# An antibody against the lysine and tryptophan patch of RusA

A lysine projects from a short, positively charged helix, just ahead of a loop rich in tryptophan. It marks the site considered here on the crossover junction endodeoxyribonuclease RusA of Lactococcus phage r1t. The structures are computed, and every effect described rests on a prediction of interface quality, not on a measurement.

Target sequence: MKFEFEFELDKMPTTQQQKGIKKVKGKLQFYDRRGTNNYSLKAQLMKNKPKECFEKNVPLKLSVTFFYAIKQKKRWWQWKTSRPDLDNLMKNLQDYMTKLRYYSDDSQIVWLEAKKVNDEKNRIEIEITEV

Starting antibody Fv: VH: QVQLVQSGAEVKKPGSSVKVSCKASGGTFSKLDLHWVRQAPGQGLEWMGEIDIKYGTTDYNQRFKGRVTITADESTSTAYMELSSLRSEDTAVYYCARFYNTRSGSYIDIWGQGTLVTVSS VL: DIVMTQTPLSLSVTPGQPASISCRSSQSLLGPFLRTLLHWYLQKPGQSPQLLIYEVSNRFSGVPDRFSGSGSGTDFTLKISRVEAEDVGVYYCMQSLGDPFTFGQGTKLEIK

This is the structural model for those sequences.
Amino acid sequence: MKFEFEFELDKMPTTQQQKGIKKVKGKLQFYDRRGTNNYSLKAQLMKNKPKECFEKNVPLKLSVTFFYAIKQKKRWWQWKTSRPDLDNLMKNLQDYMTKLRYYSDDSQIVWLEAKKVNDEKNRIEIEITEV
Amino acid sequence: QVQLVQSGAEVKKPGSSVKVSCKASGGTFSKLDLHWVRQAPGQGLEWMGEIDIKYGTTDYNQRFKGRVTITADESTSTAYMELSSLRSEDTAVYYCARFYNTRSGSYIDIWGQGTLVTVSS
Amino acid sequence: DIVMTQTPLSLSVTPGQPASISCRSSQSLLGPFLRTLLHWYLQKPGQSPQLLIYEVSNRFSGVPDRFSGSGSGTDFTLKISRVEAEDVGVYYCMQSLGDPFTFGQGTKLEIK
């Protein structure tokens, strides 16, 4: 079984925890800015979730490409060699996919591929296949 | 089919500037990514810089240390490369060329005829 | 800068015989879509460069099938199966992965 999809984002997700400050009824409160940015990612993952979940204990390959918008056309479809770090991006993505039940357990992922690429638009391509 | 026609040969003195033109026809000028490459007599090819017409963004080879400026005029479908503070080693043929960049390919495919610039005292 | 090194720098070939030109890059030219951004150009005497082969092995439109390219990673080869008089000129490899774009030194092909 194979599942693949892609989606665009206004902003790419952040893995840094940042605290914002807002006023509620005249008092200062802290909130987690990382959660706000990742809401768009969560929404896209919910929208694209397959109807069928992969069976328990089936070995899976997960392939992901993170596309970051850049204005310089010459650099489109070239390697992105700047932050954020690819491993942090994958950890964040897999946490959401597990919570949303794309698969039963992230330990089923026996083969992981990830790429970070400059592009015209911010978008993520995802492929999950049974090995 | 895109065609690139360049201005004629020039003779310049050291310390002066030269501005080479490249007129495009046979396509949509605003979609072009135009690059400049030079060739000293009897020598190889050296990439100088580029302009993305749609976005107006430029990128330059650091070897020229701010001496090169690339511009475009959409009303005349013409790009320009200006090289300042000329030295005798800037004597070369200067080419404009189209860079083709899609997910299926990334290369220079169309070249202008070249412009000889001679720098001598 | 990515350094492109061609060998030989000069080649004299009897008509009808094969020719082979090597190009080595100082780093991998592999792009993110499994494309290798190495290209070959021919500059005939008195002419502008013309594209022969793009992305290692793809012949550009109008290029005869006696021209072929191969290689991967950092090592690349242009082959001409049977050299003809019209093949005379200087051959350049070029990379479009790094910044700046860079060319090999050129290989001059002559008929002997």
């Amino acid at each position: 079984m194979k599942f693949e999809f892609e989606f665009e984002l206004d902003k790419m997700p952040t893995t840094q925890q940042q605290k914002g400050i807002k006023k509620v009824k005249g008092k200062l409160q802290f909130y987690d800015r990382r959660g706000t940015n990742n809401y768009s990612l969560k929404a896209q993952l919910m929208k694209n979730k397959p109807k069928e979940c992969f069976e328990k204990n089936v070995p899976l390959k997960l392939s992901v490409t993170f596309f970051y918008a850049i204005k310089q056309k010459k650099r489109w479809w070239q390697w992105k060699t700047s932050r954020p770090d690819l491993d942090n991006l994958m950890k964040n993505l897999q946490d959401y996919m597990t919570k949303l039940r794309y698969y039963s357990d992230d330990s089923q992922i026996v083969w992981l591929e990830a790429k970070k690429v400059n592009d015209e638009k911010n978008r993520i391509e995802i492929e999950i296949t049974e090995v | 089919q895109v065609q690139l026609v360049q201005s004629g040969a020039e003779v310049k003195k050291p310390g002066s500037s030269v501005k080479v033109s490249c007129k495009a026809s046979g396509g949509t000028f605003s979609k072009l990514d135009l690059h400049w490459v030079r060739q000293a007599p009897g020598q190889g090819l050296e990439w100088m810089g580029e302009i993305d017409i749609k976005y107006g963004t430029t990128d330059y080879n650091q070897r020229f240390k701010g001496r090169v400026t690339i511009t475009a005029d959409e009303s005349t479908s013409t790009a320009y490369m200006e090289l300042s503070s000329l030295r005798s080693e800037d004597t070369a043929v200067y080419y404009c060329a189209r860079f083709y960049n899609t997910r299926s390919g990334s290369y220079i495919d169309i070249w202008g005829q070249g412009t000889l610039v001679t720098v001598s005292s | 800068d990515i350094v492109m090194t061609q060998t030989p720098l000069s080649l004299s070939v009897t008509p009808g015989q094969p020719a082979s030109i090597s190009c080595r890059s100082s780093q991998s030219l592999l792009g993110p879509f499994l494309r290798t951004l190495l290209h070959w150009y021919l500059q005939k005497p008195g002419q502008s460069p013309q594209l022969l082969i793009y992305e290692v092995s793809n012949r550009f439109s109008g290029v005869p099938d006696r021209f072929s390219g191969s290689g991967s990673g950092t090592d690349f080869t242009l082959k001409i199966s049977r050299v003809e008089a019209e093949d005379v000129g200087v051959y350049y490899c070029m990379q479009s992965l790094g910044d700046p774009f860079t060319f090999g030194q050129g290989t001059k092909l002559e008929i002997k």

Binder residues carry H: or L: for the heavy or light chain, and target residues have no prefix. Numbering is sequential along each chain.

The lysine is K74. In the starting model it lies against H:E50, H:F99 and L:F101 and forms salt bridges with H:D59 and L:D99, while CDR-L1 covers W77 to W79. Each mutant is made from the parent sequence, meaning the best design so far.

## The light-chain loops and the surroundings of K74

The first mutant combines E to Q at position H:50, T to L at H:102 and P to N at L:32. Relative to the parent sequence, it is predicted to bind far worse. In the parent, H:E50 rests against K74, H:T102 grazes W77, and L:P32 nestles among W77, Q78, W79 and V117. The mutant cannot be placed reliably, and no single swap can be blamed.

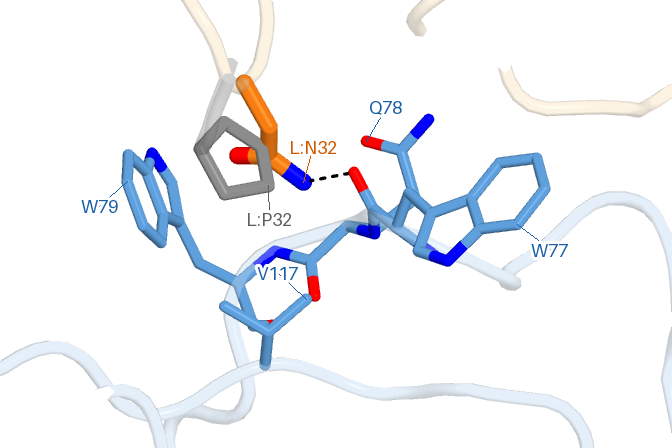
P to N at L:32 beside W77, Q78, W79 and V117, with the old side chain gray, the new one orange and target residues blue. Each close-up shows one of several predicted models, with close polar atoms joined by dashes; a bond that most other predictions lack is treated as absent in the text.

D to Q at position L:99, in CDR-L3, is predicted to be strongly affinity-reducing. The aspartate forms salt bridges with K74 and R75, which a neutral amide cannot do. No dependable structure emerges, but lost charge pairing is a plausible contributor.

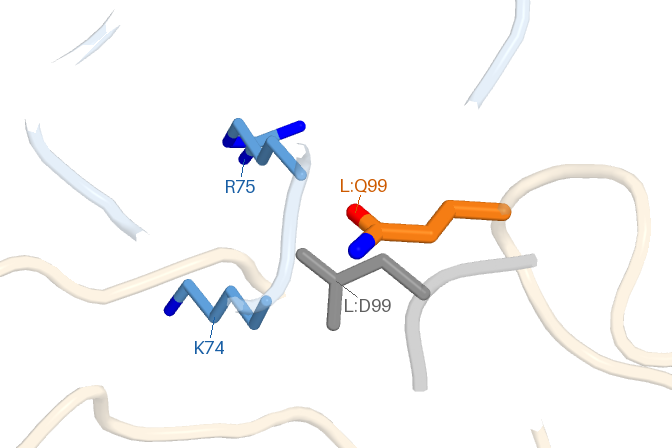
D to Q at L:99, with K74 and R75.

Due to D to E at position L:99, the predicted interaction is undermined. Glutamate keeps the charge that pairs with K74 and R75 but adds a methylene group, and its placement is uncertain. The loss is smaller than with glutamine, suggesting that both charge and reach matter.

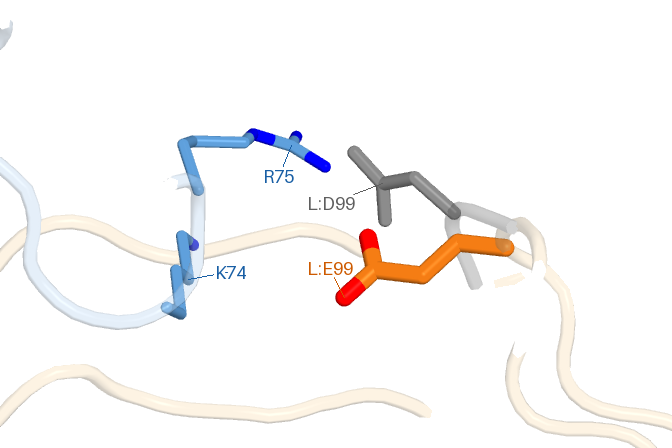
D to E at L:99, with K74 and R75.

P to L at position L:32, in CDR-L1, is expected to leave affinity intact. Leucine covers the same W77, Q78, W79 and V117 surface. Backbone hydrogen bonds to K115 and from L:L30 to W79 disappear, as does packing by L:F33. New heavy-chain contacts with K71, Q72 and K73 may compensate. The parent keeps proline.

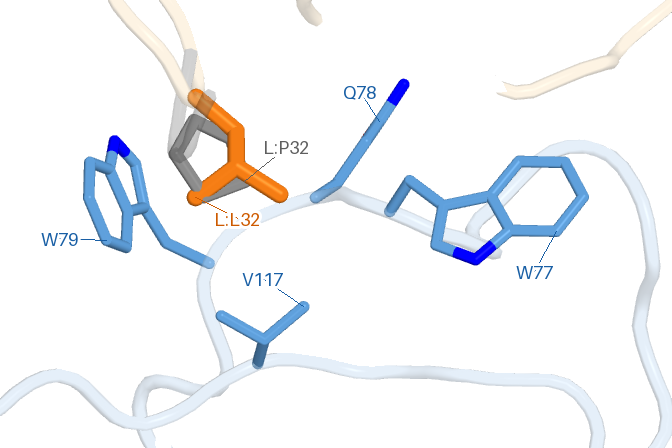
P to L at L:32, with W77, Q78, W79 and V117.

After E to W at position H:50, in CDR-H2, the antibody is predicted to bind more loosely. Glutamate lies directly against K74, where a bulky, uncharged indole may fit poorly. The modelled complex is too uncertain to confirm this.

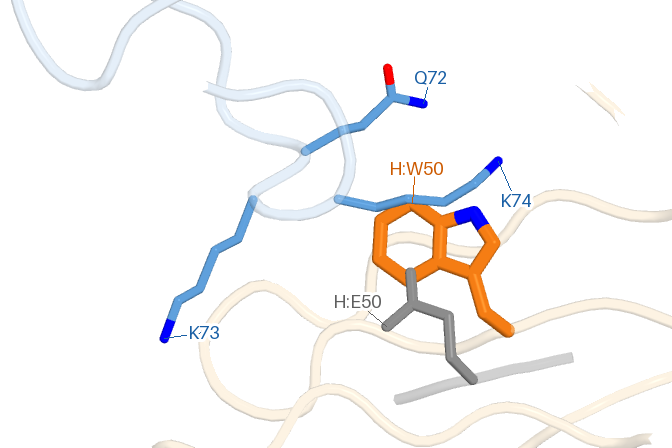
E to W at H:50, with Q72, K73 and K74.

## Around the tryptophan loop

Relative to the parent sequence, the mutant with R to F at position L:35 is expected to bind about the same. Neither side chain holds a lasting contact with the target, which may explain the tolerance. L:L97 gains packing against W79, but the swap is not kept.

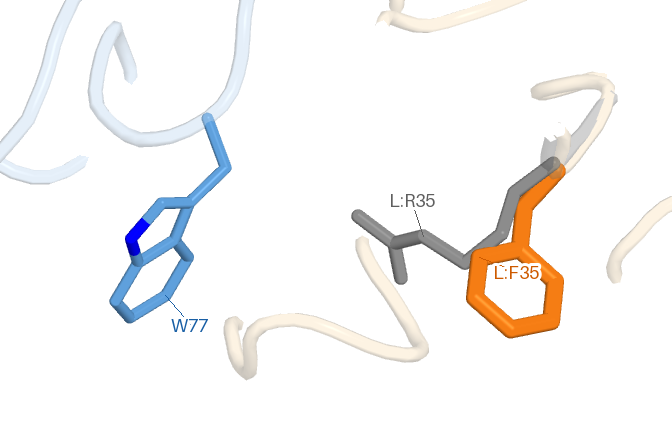
R to F at L:35, with W77.

Together, T to Y at position H:102, R to I at H:103 and D to E at L:99 are predicted to be strongly affinity-reducing. In the parent's CDR-H3, H:T102 brushes W77, while H:R103 lies against it and pairs with D119, despite the nearby positive charge of R123. Isoleucine cannot form that salt bridge. However, the new contacts are unresolved and the L:99 swap is unfavorable alone, so the heavy-chain share is unknown.

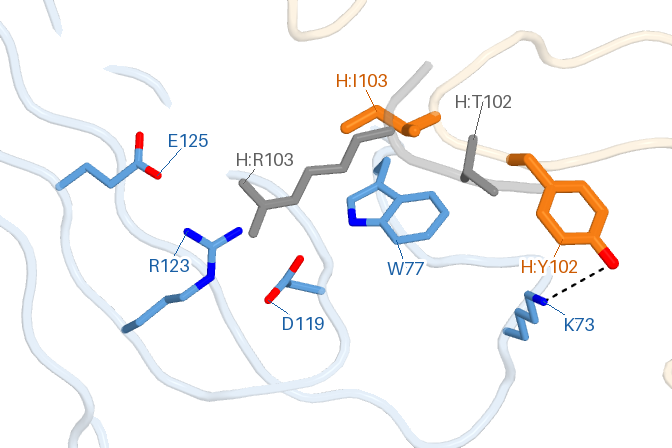
R to I at H:103 and T to Y at H:102, with W77, D119 and R123.

With F to Y at position L:33, the computed interaction is weakened. Phenylalanine sits against F67 and W77. An added hydroxyl may be costly to accommodate among these rings, although no trustworthy arrangement is available to show it.

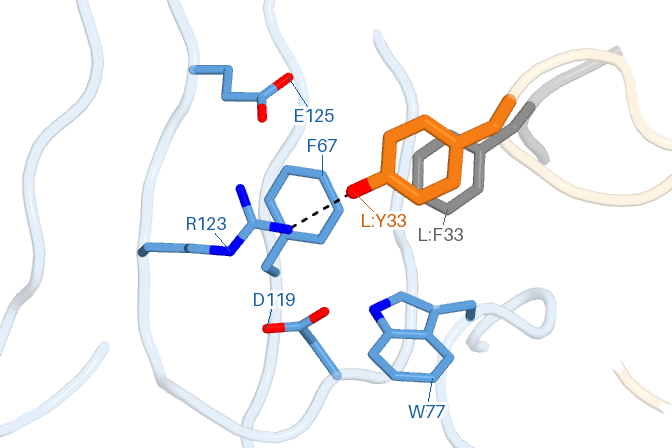
F to Y at L:33, with F67, W77 and R123.

Combining Y to W at position H:55, G to W at L:31 and P to M at L:32 is expected to lower affinity greatly. Beforehand, H:Y55 meets W76, L:G31 skims W79, and L:P32 fits against the loop and V117. Enlarging all three could crowd this surface, but the mutant has no clear binding geometry and the effects cannot be separated.

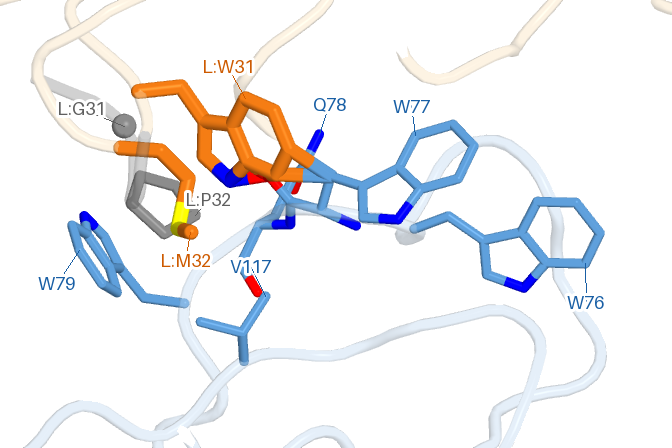
P to M at L:32 and G to W at L:31, with W76 through W79 and V117.

## The basic helix and its flanks

After D to Q at position H:59, the antibody is expected to bind more loosely. The swap removes the charge behind a salt bridge to K74. Where glutamine settles is unclear, but as at L:99, an amide seems a poor substitute for the acid.

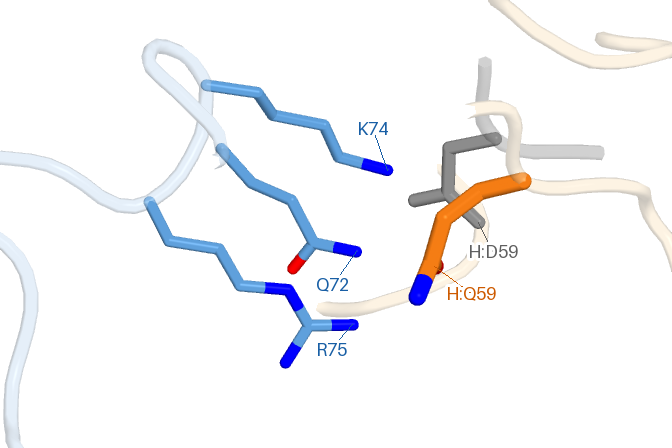
D to Q at H:59, with Q72, K74 and R75.

The next mutant carries D to Y at position H:33, D to E at H:52 and Y to S at H:55. Relative to the parent sequence, it is predicted to bind worse. Both aspartates make only glancing contact, whereas H:Y33 hydrogen-bonds to the backbone of K73 and K74, and H:E52 forms a salt bridge with K73. Serine, however, gives up the packing on W76. That loss may outweigh the gains, though no mutant isolates it.

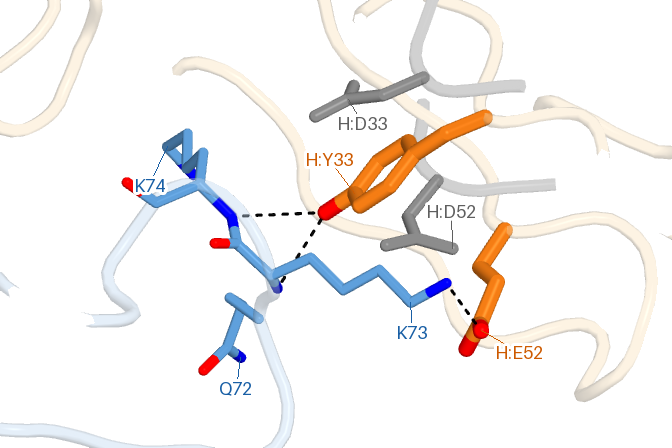
D to Y at H:33 and D to E at H:52, with Q72, K73 and K74.

As a set, D to E at position H:33, G to T at L:31 and S to N at L:96 are predicted to be slightly affinity-enhancing. All three original residues make only marginal contact. The longer acid in CDR-H1 now forms a salt bridge with K73, and L:N96 gains a backbone hydrogen bond to Q78, while L:T31 merely grazes W77 and W79. Nearby, L:L97 gains packing on Q78 and H:N101 loses it on W77. The credit cannot be divided, and all three swaps enter the parent sequence.

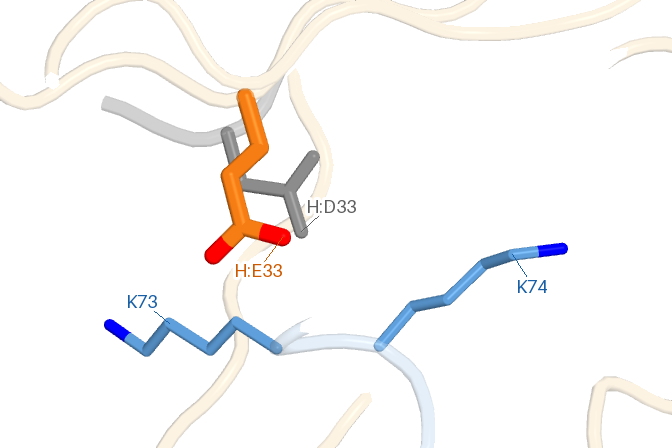
D to E at H:33, with K73 and K74.

With T to N at position H:102, the predicted interaction is undisturbed. Either side chain scarcely reaches W77. H:E33 shifts from K73 to K74 with no evident benefit, and threonine stays.

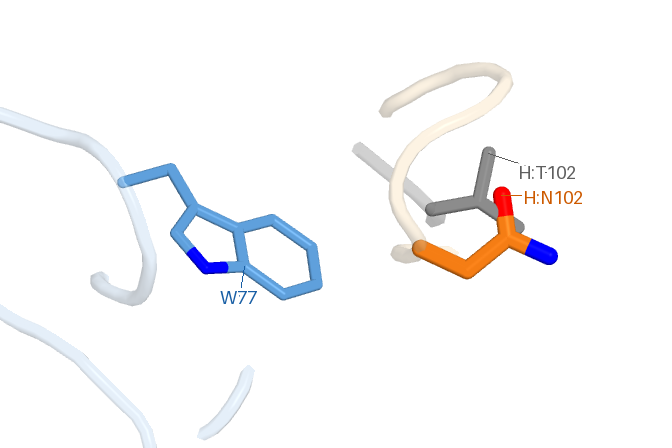
T to N at H:102, with W77.

K to E at position H:54, in CDR-H2, is expected to raise affinity slightly. The lysine has no stable partner, whereas glutamate forms a salt bridge with K73. H:D52 also pairs with K73 as H:E33 lets go. The charge reversal plausibly suits the basic helix, with the trading of partners limiting the gain. This swap is carried forward.

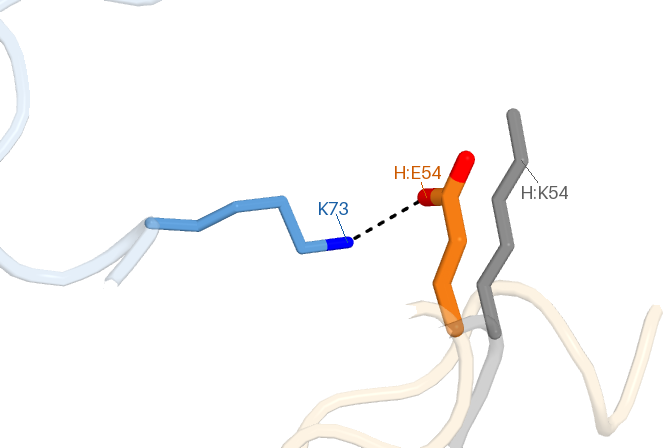
K to E at H:54, with K73.

## The packing surfaces of CDR-L1 and CDR-L3

After P to S at position L:32, the antibody is expected to bind as before. Serine still touches Q78, W79 and V117, and replaces packing on W77 with a hydrogen bond to its backbone. This may offset the lost backbone bonds to K115 and from L:L30 to W79. Proline stays, though its ring appears dispensable.

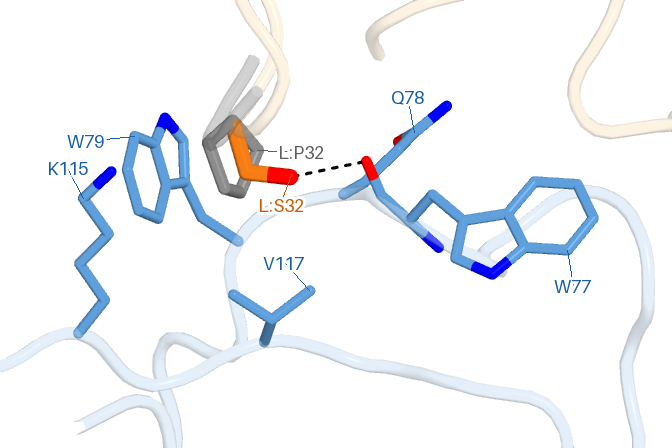
P to S at L:32, with W77, Q78, W79, K115 and V117.

Relative to the parent sequence, the mutant with F to W at position L:101 is predicted to bind better. Both rings lie against K74, but the broader, electron-rich indole may be a better surface for a lysine. H:E33 gains a hydrogen bond to the K74 backbone, H:D59 pairs with R75, and H:E50 trades its K74 salt bridge for a hydrogen bond to Q72. Tryptophan joins the parent sequence.

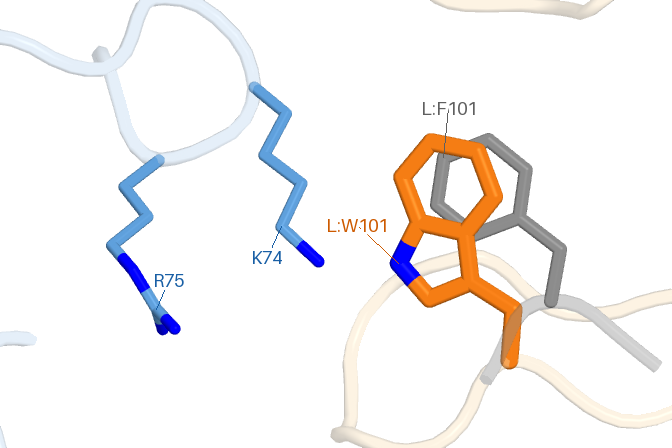
F to W at L:101, with K74 and R75.

Together, P to S at position L:32, F to Y at L:33 and L to F at L:38 are predicted to be affinity-reducing. Serine again bonds to the W77 backbone, and tyrosine keeps F67 and W77 while adding a hydrogen bond to R123. Neither residue at L:38 engages the target steadily. Q78 loses its contacts with L:32 and L:N96, and V117 loses L:33. Tyrosine is a suspect given its earlier result alone, but is not isolated here.

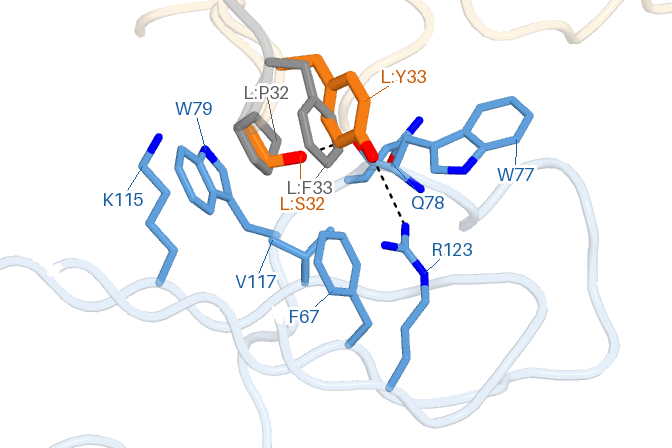
P to S at L:32 and F to Y at L:33, with F67, W77, W79, V117 and R123.

Due to W to Y at position L:101, the modelled interaction is undermined. Tyrosine still meets K74, but hydrogen bonds from H:E33, H:E50 and H:D52 to the Q72 to K74 stretch disappear, despite new contacts from H:W47 and H:N101. The larger indole may support this network better than either single ring, and it is retained.

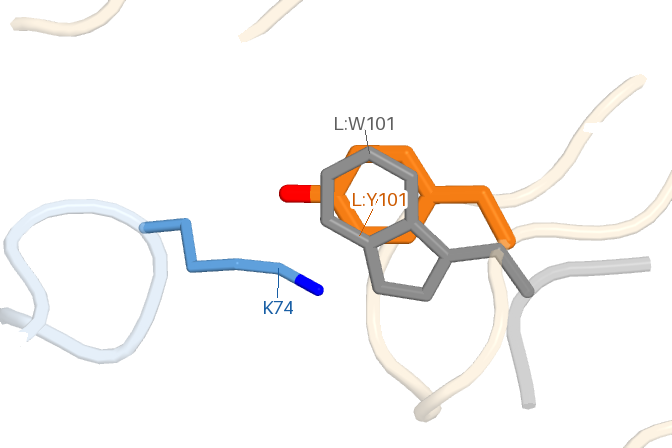
W to Y at L:101, with K74.

## The whole interface

The best design carries D to E at H:33, K to E at H:54, G to T at L:31, S to N at L:96 and F to W at L:101. It is predicted to bind far better than the start, with moderate confidence in the modelled interface.

Final sequence: VH: QVQLVQSGAEVKKPGSSVKVSCKASGGTFSKLELHWVRQAPGQGLEWMGEIDIEYGTTDYNQRFKGRVTITADESTSTAYMELSSLRSEDTAVYYCARFYNTRSGSYIDIWGQGTLVTVSS VL: DIVMTQTPLSLSVTPGQPASISCRSSQSLLTPFLRTLLHWYLQKPGQSPQLLIYEVSNRFSGVPDRFSGSGSGTDFTLKISRVEAEDVGVYYCMQNLGDPWTFGQGTKLEIK

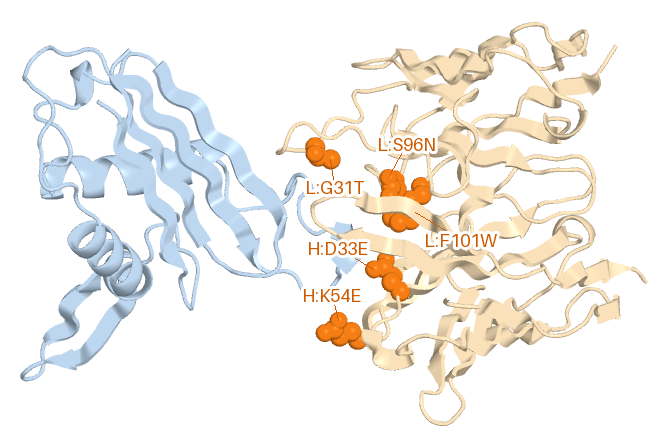
The final complex, with the target pale blue, the binder pale orange and side chains that differ from the start as orange spheres.

At the basic helix, the predictions favor acids around an aromatic seat. Aspartates at H:59 and L:99 pair with K74 and R75, while H:E33, H:E50, H:F99 and, preferably, tryptophan at L:101 enclose K74. Acids at H:52 and H:54 serve K73.

At the tryptophan loop, they favor close packing: H:Y55 on W76, H:R103 on W77, and phenylalanine at L:33 against F67 and W77. Position L:32 accepts proline, leucine or serine, and the single swaps at peripheral L:35 and H:102 change little.

The predictions argue against neutralizing H:59 or L:99, lengthening L:99, placing tryptophan at H:50, using tyrosine at L:33 or L:101, or enlarging H:55, L:31 and L:32 together.